Nanobody mutants against a plasmid pRiA4b Orf3-like protein

The target is the plasmid pRiA4b Orf3-like domain-containing protein from Schleiferilactobacillus harbinensis.

Target sequence: MSKEKQYLQLKIQLQHEKPAVWRRVIVPDTMHLDQLHVVIQVVFAWDNSHIDQFWNTQSRDFLYVPYIDDDLPADQALTSKTMVWSALESGNLIYDFDFESELDQRIHLEKIVNADALTGQPAPRCIAGRGTNPYGDQEFDLDQINDRLKAAFLTENTVAQDCDLTEGNGYW

Starting nanobody, numbered sequentially along the chain: EVQLVESGGGLVQPGRSLTLSCAASGFLSSKSPMGWYRQAPGKQRELVAAIAAGRTYYADSVKGRFTISRDNAKNSIYLQMNSLRPEDTALYYCAAKEIFTGKAYWGQGTQVTVSS

In silico complex, binder last:
């Protein structure tokens, strides 16, 4: 018995910006939150220089974090060990990235899709968006975003030397 | 409403130490991140150190010299600044982000000047 691969269609929106600033992405249903962090950083062109964390709007006292200095507390989990699908099971996620501004991002699971939604392109893939981030100077450019996503999710294990000298490092 | 009040700034010679304090009044969850930013004249404000539940962060320029700590009972954070250098001269701001509302709070700043 085989099961067709499933993908998550997510909408990621800055909570406080008017007019709305958002991106729509398709990610594998097996993606972990540390990988979703990379997707968010790429689709909004953030510089990955701040503390980040996720939490579910229905489980406010539980945090998903990229690392822990000491033993993992009972009310936290590592993003590298948490699937995006599992974290979205009961509600939306909030991605908290930056102290300086209220750039919290709401992540909403819109629907489950199959590989047809990728139109022959690899996942993760950005399929729509609107607006420039308030601290960026790049207009929304779908092709540029997808080129960067492809580079960020490279599967080549030799990337540590030759491939990394040119572009981003790591591709699923 | 949360208010953040910094203290502990001053004029010190290179190589000396200072401790900055920031007290929060009003409700702020113990899981809400707090941190220190600094801004030198003519430069952009930069994150120096931050503390969240179970995690600390330091800018590369201060690692090994500065230590952030938190006292949840006093709703306060501290920045221990050792081996101060002239380039540490800046206005230091306490910041907090209420985890559930996403609202950011800032103190008024406390000046640190490192000079002979």
């Amino acid at each position: 018995m085989s099961k067709e691969k499933q993908y998550l269609q997510l909408k990621i929106q800055l909570q406080h910006e008017k007019p709305a600033v958002w991106r729509r992405v398709i990610v594998p249903d097996t993606m972990h939150l540390d990988q979703l962090h990379v997707v968010i950083q790429v689709v909004f062109a953030w510089d990955n220089s701040h503390i980040d964390q996720f939490w579910n709007t229905q489980s406010r006292d539980f945090l998903y974090v990229p690392y822990i200095d000491d033993d993992l507390p009972a009310d936290q989990a590592l993003t590298s060990k948490t699937m995006v699908w599992s974290a979205l099971e009961s509600g939306n996620l909030i991605y908290d990235f930056d102290f300086e501004s209220e750039l919290d991002q709401r992540i909403h699971l819109e629907k489950i899709v199959n590989a047809d939604a990728l139109t022959g392109q690899p996942a993760p893939r950005c399929i729509a968006g609107r607006g420039t981030n308030p601290y960026g100077d790049q207009e929304f450019d779908l092709d540029q975003i997808n080129d960067r996503l492809k580079a960020a999710f490279l599967t080549e294990n030799t990337v540590a030397q030759d491939c990394d000298l040119t572009e981003g490092n790591g591709y699923w | 409403e949360v208010q953040l009040v910094e203290s502990g700034g001053g004029l010190v010679q290179p190589g000396r130490s200072l401790t900055l304090s920031c007290a929060a009044s009003g409700f702020l969850s113990s899981k809400s991140p707090m941190g220190w930013y600094r801004q030198a004249p003519g430069k952009q404000r930069e994150l120096v150190a931050a503390i969240a539940a179970g995690r600390t962060y330091y800018a590369d320029s201060v690692k090994g010299r500065f230590t952030i700590s938190r006292d949840n009972a006093k709703n306060s954070i501290y920045l221990q600044m050792n081996s101060l250098r002239p380039e540490d001269t800046a206005l230091y701001y306490c910041a907090a982000k209420e985890i559930f509302t996403g609202k950011a709070y800032w103190g008024q700043g406390t000046q640190v000047t490192v000079s002979s």

All structures and binding effects described here are computed predictions rather than measurements.

1. What happens when the nanobody takes G54F+I99V, in CDR2 and CDR3? The pair is predicted to impair binding severely, so the starting design remains the parent. There, Gly54 makes a backbone-to-backbone hydrogen bond with target Asp69, and Ile99 rests against target Trp55 and Leu63. The mutant cannot be placed reliably, so crowding by phenylalanine and lost packing with the shorter valine are only possibilities.

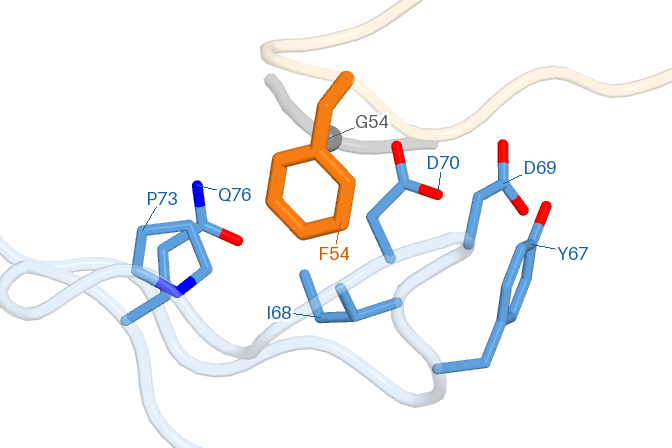
G54F laid onto the parent's pose, with the old side chain gray, the new one orange, and target residues including Ile68, Asp69 and Pro73 blue. Dashes in these pictures mark polar contacts in a single prediction; a bond that most other predictions lack is treated as absent in the text.

2. Does it matter which positive side chain sits in CDR1, as tested by K31R? Predicted binding is about the same, and the parent stays. Like lysine, arginine forms a salt bridge with target Asp75 and touches Leu63. It also reaches target Asp61 and hydrogen bonds to its backbone, but added contacts need not bring a net gain.

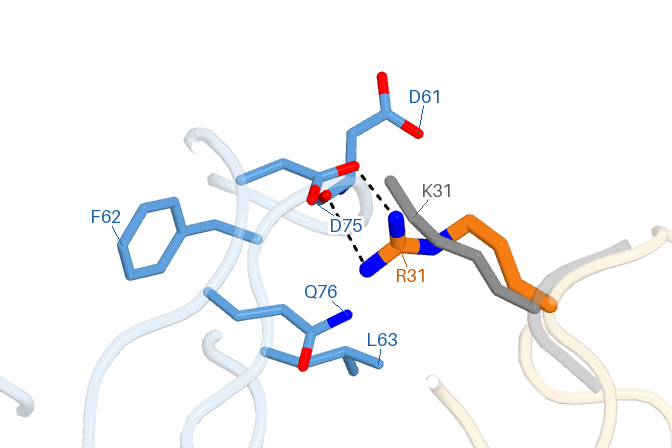
K31R beside target Asp61, Leu63 and Asp75.

3. How about T56N+A95W, in CDR2 and at the base of CDR3? This mutant is predicted to bind more weakly and is set aside. The parent's Thr56 hydrogen bonds to target Tyr67 and Asp69, while its Ala95 grazes target Phe99. Asparagine might disturb those bonds, or tryptophan might lack room, but the modelled arrangement is too uncertain to tell.

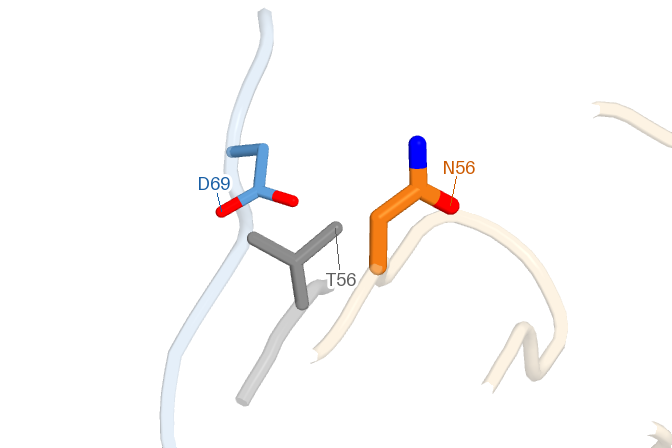
T56N next to target Asp69.

4. What would you expect from Y57W+F100S, enlarging a CDR2 ring and removing one from CDR3? Together they are predicted to improve binding, and this mutant becomes the parent. Where Tyr57 only skimmed the target, Trp57 lies against its Ser49, His50 and Ile51. Binder Ser100 trades packing against target Trp55 and Arg60 for a backbone hydrogen bond to Arg60. The broad indole plausibly helps, though neither change is tested alone.

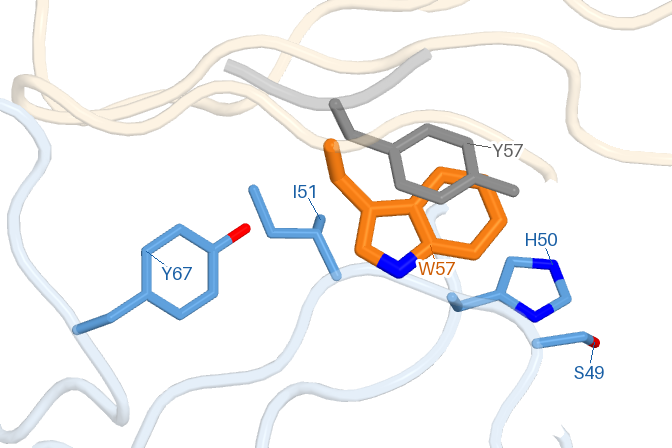
Y57W among target Ser49, His50, Ile51 and Tyr67.

5. Where does G54V+I99L, in CDR2 and CDR3, take this new parent? It is predicted to destabilize the complex greatly and is dropped. In the parent, Gly54 bonds to the backbone of target Asp69, and Ile99 sits loosely near target Trp55 and Leu63. Branched valine may resist a backbone shape that glycine allows, but there is no dependable mutant structure to check.

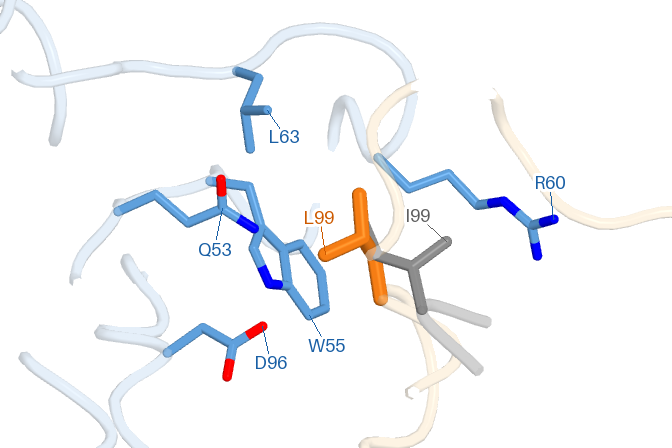
I99L near target Gln53, Trp55 and Leu63.

6. And if we make A50V+K97H, again in CDR2 and CDR3? Much weaker binding is predicted, so the parent stands. Its Ala50 nestles against target Ile51 and Phe99, and its Lys97 forms salt bridges with target Asp96 and Asp104. The mutant's contacts are unresolved, but a shorter, mostly neutral histidine would probably serve those acids poorly, and valine may be too bulky.

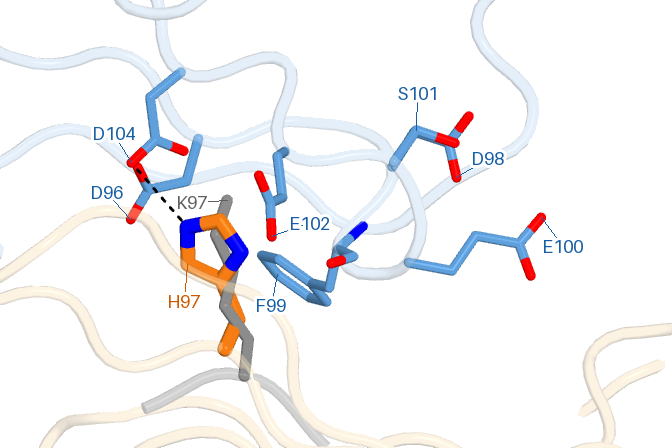
K97H with target Asp96, Asp98, Phe99 and Asp104.

7. What does a small polar side chain do in CDR3, with G102S? It leaves predicted binding essentially unchanged and is not kept. Binder Gly102 lies at the fringe of target Ser101 and Asp104, and serine adds a hydrogen bond to Asp104. In this parent, the bond may only repay the cost of displacing water or restricting the loop.

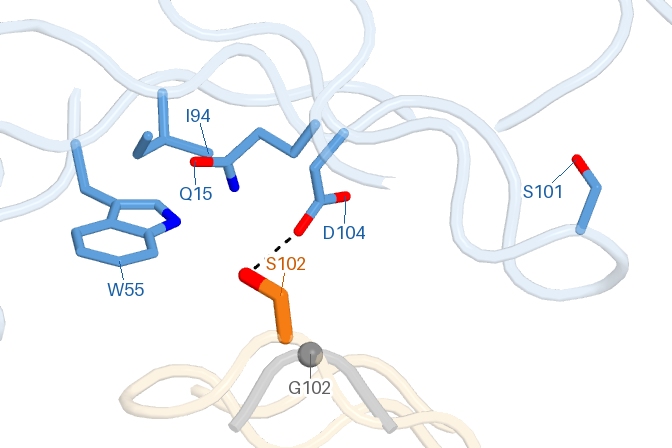
G102S near target Ser101 and Asp104.

8. How does CDR2 respond to G54L alone? The change is predicted to impair binding, and the parent keeps glycine. Leucine preserves the backbone bond with target Asp69 and adds packing against Ile68 and Pro73, so the contacts do not explain the loss. A backbone preference for glycine would fit this result and the phenylalanine and valine mutants too.

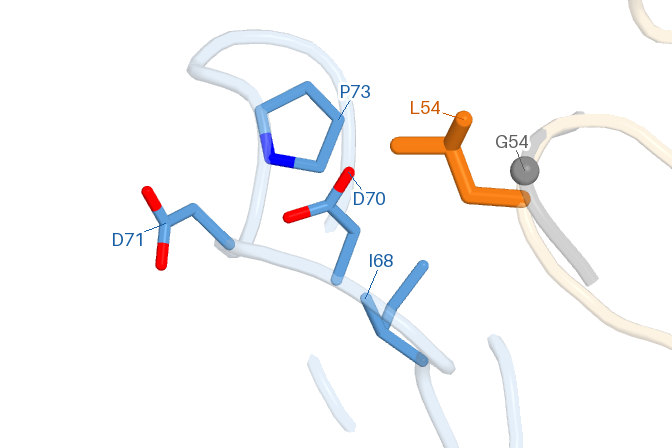
G54L alongside target Ile68, Asp70 and Pro73.

9. What comes of putting two arginines into CDR1, with P33R+M34R? The predicted stability of the complex hardly moves, and neither is retained. Binder Arg33 keeps proline's contact with target Phe99, adding a salt bridge to Asp96 and hydrogen bonds to the target backbone. Binder position 34 stays marginal to the interface. The cost of burying charge may offset the new bonds.

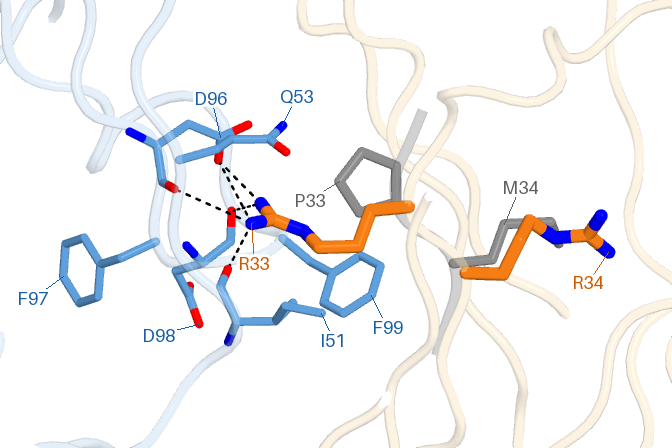
P33R+M34R with target Ile51, Asp96, Asp98 and Phe99.

10. How does R55M+W57N fare in CDR2? It is predicted to bind far more weakly, leaving the parent in place. Binder Arg55 stretches along target Ile51 and Val65 through Ile68, hydrogen bonding to Gln53 and the Asp52 backbone. Methionine cannot replace those bonds, and asparagine offers less surface than Trp57 to target Ser49, His50 and Ile51. Either loss could matter, and the mutant's placement is uncertain.

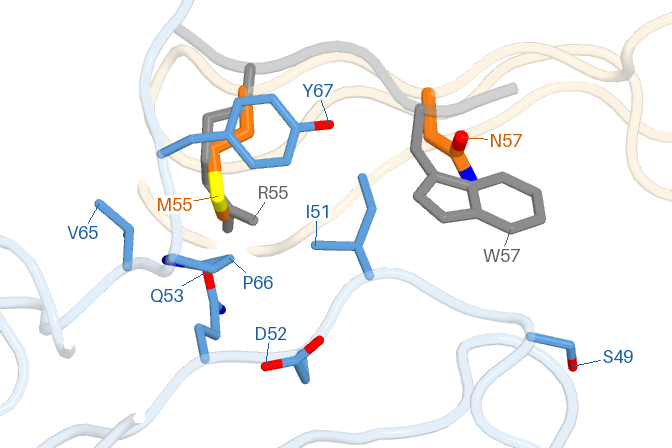
R55M+W57N facing target Ser49, Ile51, Asp52, Gln53 and Tyr67.

11. What follows from P33V+S100F, which alters CDR1 and returns the ring to CDR3? The pair is predicted to stabilize the complex and is carried forward. Val33 meets target Phe99 as proline did, while binder Phe100 leans on target Arg60 in place of serine's backbone hydrogen bond. Binder Ala104 also gains contact with target Glu102. Better nonpolar packing is plausible, but the credit cannot be divided.

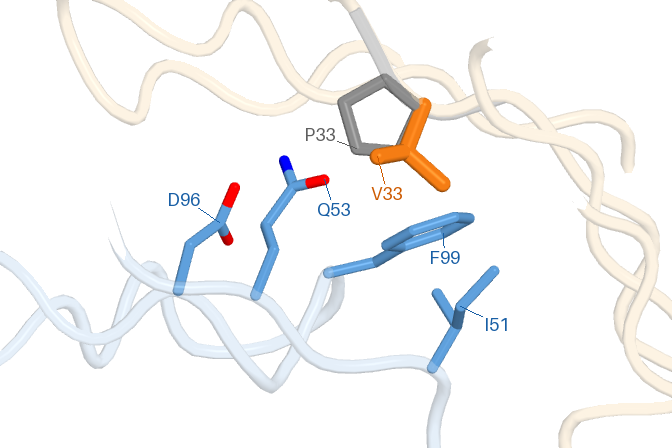
P33V beside target Ile51, Gln53, Asp96 and Phe99.

12. Does ring size matter in CDR2, as in W57F? This mutant is predicted to bind more weakly, so the parent retains tryptophan. Phenylalanine touches the same target residues, Ser49, His50 and Ile51, although binder Trp106 loses contact with target Phe99. The larger indole probably covers this loop more fully.

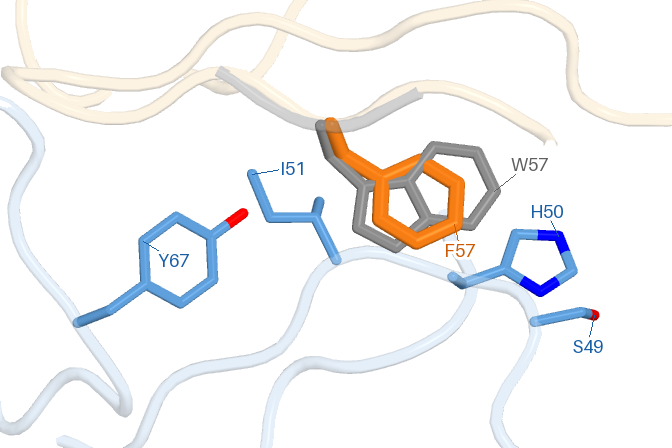
W57F against target Ser49, His50 and Ile51.

13. What about changing CDR2 neighbors together, with G54Y+R55M? They are predicted to impair binding sharply and are discarded. In the parent, Gly54 pairs with the backbone of target Asp69, and Arg55 bonds to target Asp52 and Gln53. No trustworthy arrangement emerges for the mutant, which may suffer from losing glycine's flexibility, arginine's polar tip, or both.

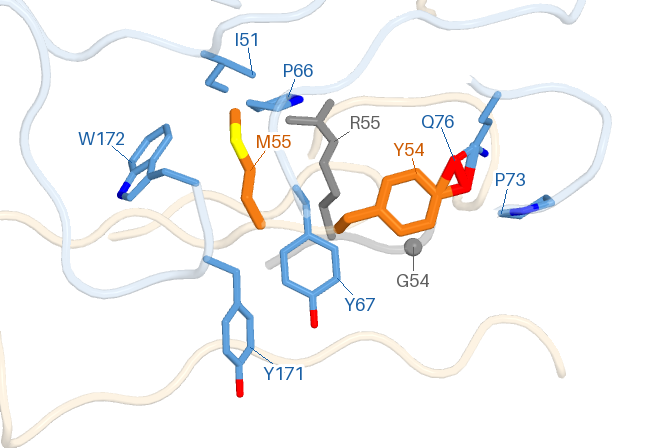
G54Y+R55M near target Ile51, Tyr67, Pro73 and Gln76.

14. Which way does G35D+R55A go, in CDR1 and CDR2? It is predicted to destabilize the complex greatly, and the parent is unchanged. Alanine lacks the reach for Arg55's packing and bonds around target Ile51 to Gln53. Aspartate puts a charge where Gly35 just brushed target Phe99, a hydrophobic residue in an acidic loop. Both seem unfavorable, though the mutant's contacts cannot be assigned.

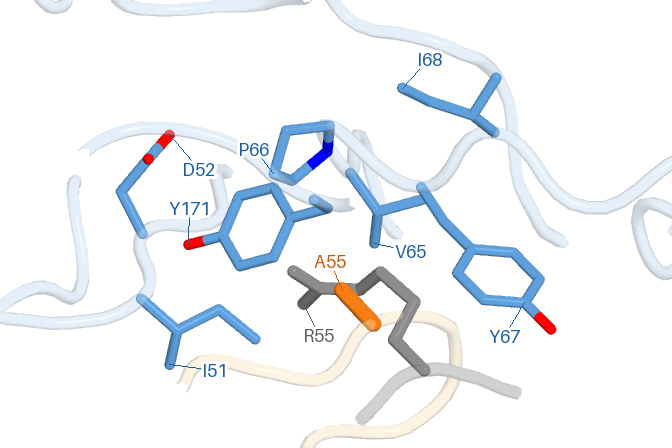
R55A with target Ile51, Asp52, Val65 and Tyr67.

15. What does G102S do in the present parent? Here it is predicted to improve binding, giving a new parent. Serine again turns glycine's glancing contact with target Asp104 into a hydrogen bond. This time binder Tyr37 also gains contacts with target His50 and Asp98, and binder Lys31 settles against target Asp75, while binder Ala104 releases target Glu102. The value of serine apparently depends on the background, which now includes Val33 and Phe100.

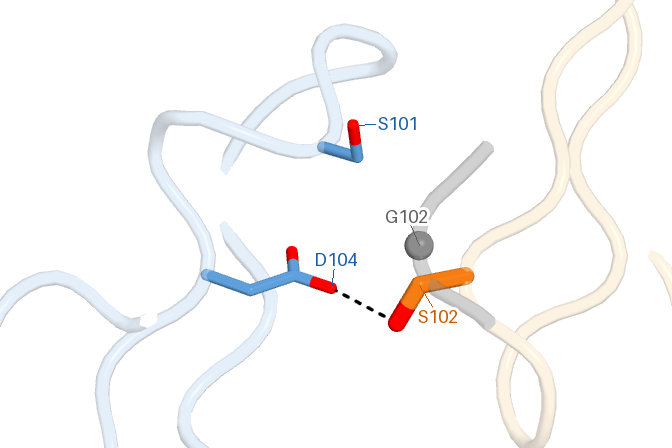
G102S beside target Ser101 and Asp104.

16. How do larger hydrophobic residues fare in CDR1 and CDR3, with G35M+A96L? The mutant is predicted to bind much more weakly and is not kept. Both original residues scarcely reach target Phe99; Met35 now presses against it, while Leu96 finds no lasting partner. Binder Tyr37 shifts from target His50 toward Glu100, suggesting that the added bulk disturbs the surrounding fit.

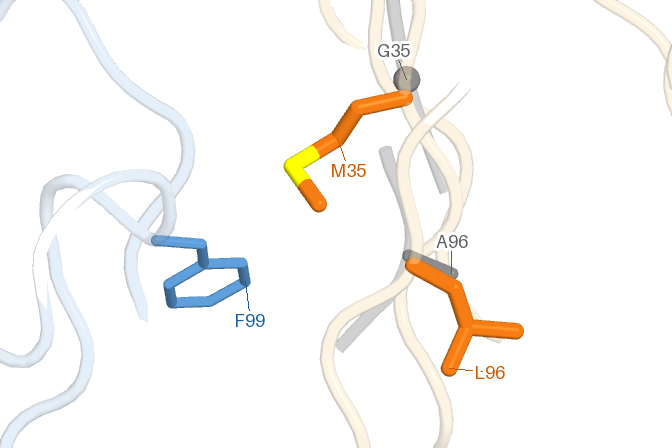
G35M+A96L around target Phe99.

17. Does the position of a branch matter in CDR3, with I99L? The change is predicted to destabilize the complex, so the parent keeps isoleucine. Ile99 contacts target Gln53, Trp55 and Asp96, whereas leucine contacts Trp55 and Leu63. Neighboring binder Phe100 also loses touch with target Asp61 and Phe62. With size unchanged, shape is the likely cause.

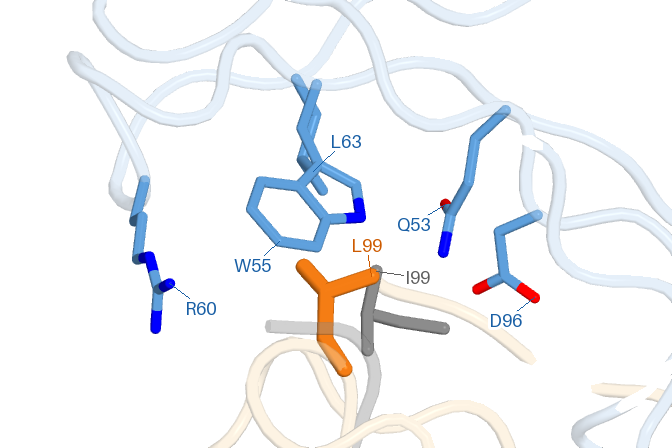
I99L among target Gln53, Trp55, Leu63 and Asp96.

The best design overall is mutant 15, which differs from the start by P33V+Y57W+G102S and is predicted to bind far more tightly.

Its sequence: EVQLVESGGGLVQPGRSLTLSCAASGFLSSKSVMGWYRQAPGKQRELVAAIAAGRTWYADSVKGRFTISRDNAKNSIYLQMNSLRPEDTALYYCAAKEIFTSKAYWGQGTQVTVSS

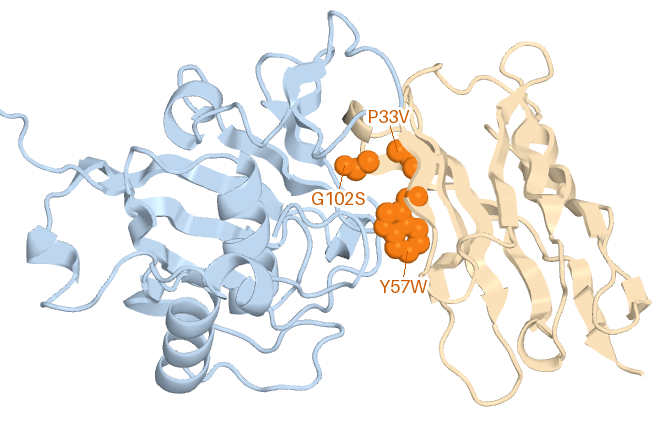
The whole final complex, with the target pale blue, the binder pale orange, and the side chains of P33V+Y57W+G102S as orange spheres.

So what does this target want from a binder? The predictions favor a snug nonpolar surround for target Phe99, supplied by binder Val33, Tyr37, Leu47, Ala50, Ala95 and Trp106. In CDR2 they favor glycine at 54 and threonine at 56 for bonding to target Asp69, arginine at 55 for both packing and hydrogen bonds, and tryptophan at 57 over target Ser49 to Ile51.

The favored design meets the target's acids with positive or polar partners: binder Lys31 for Asp75, Arg45 for Glu100, Lys97 for Asp96 and Asp104, and, in this background, Ser102 for Asp104. Binder Ile99 and Phe100 cover the patch around target Trp55.

Single changes argue against leucine at binder position 54 or 99 and against phenylalanine at 57. Paired changes warn, less directly, against replacing Arg55, Thr56 or Lys97 and against enlarging the small residues at 35, 50, 95 and 96. Extra contacts alone are no assurance of tighter predicted binding.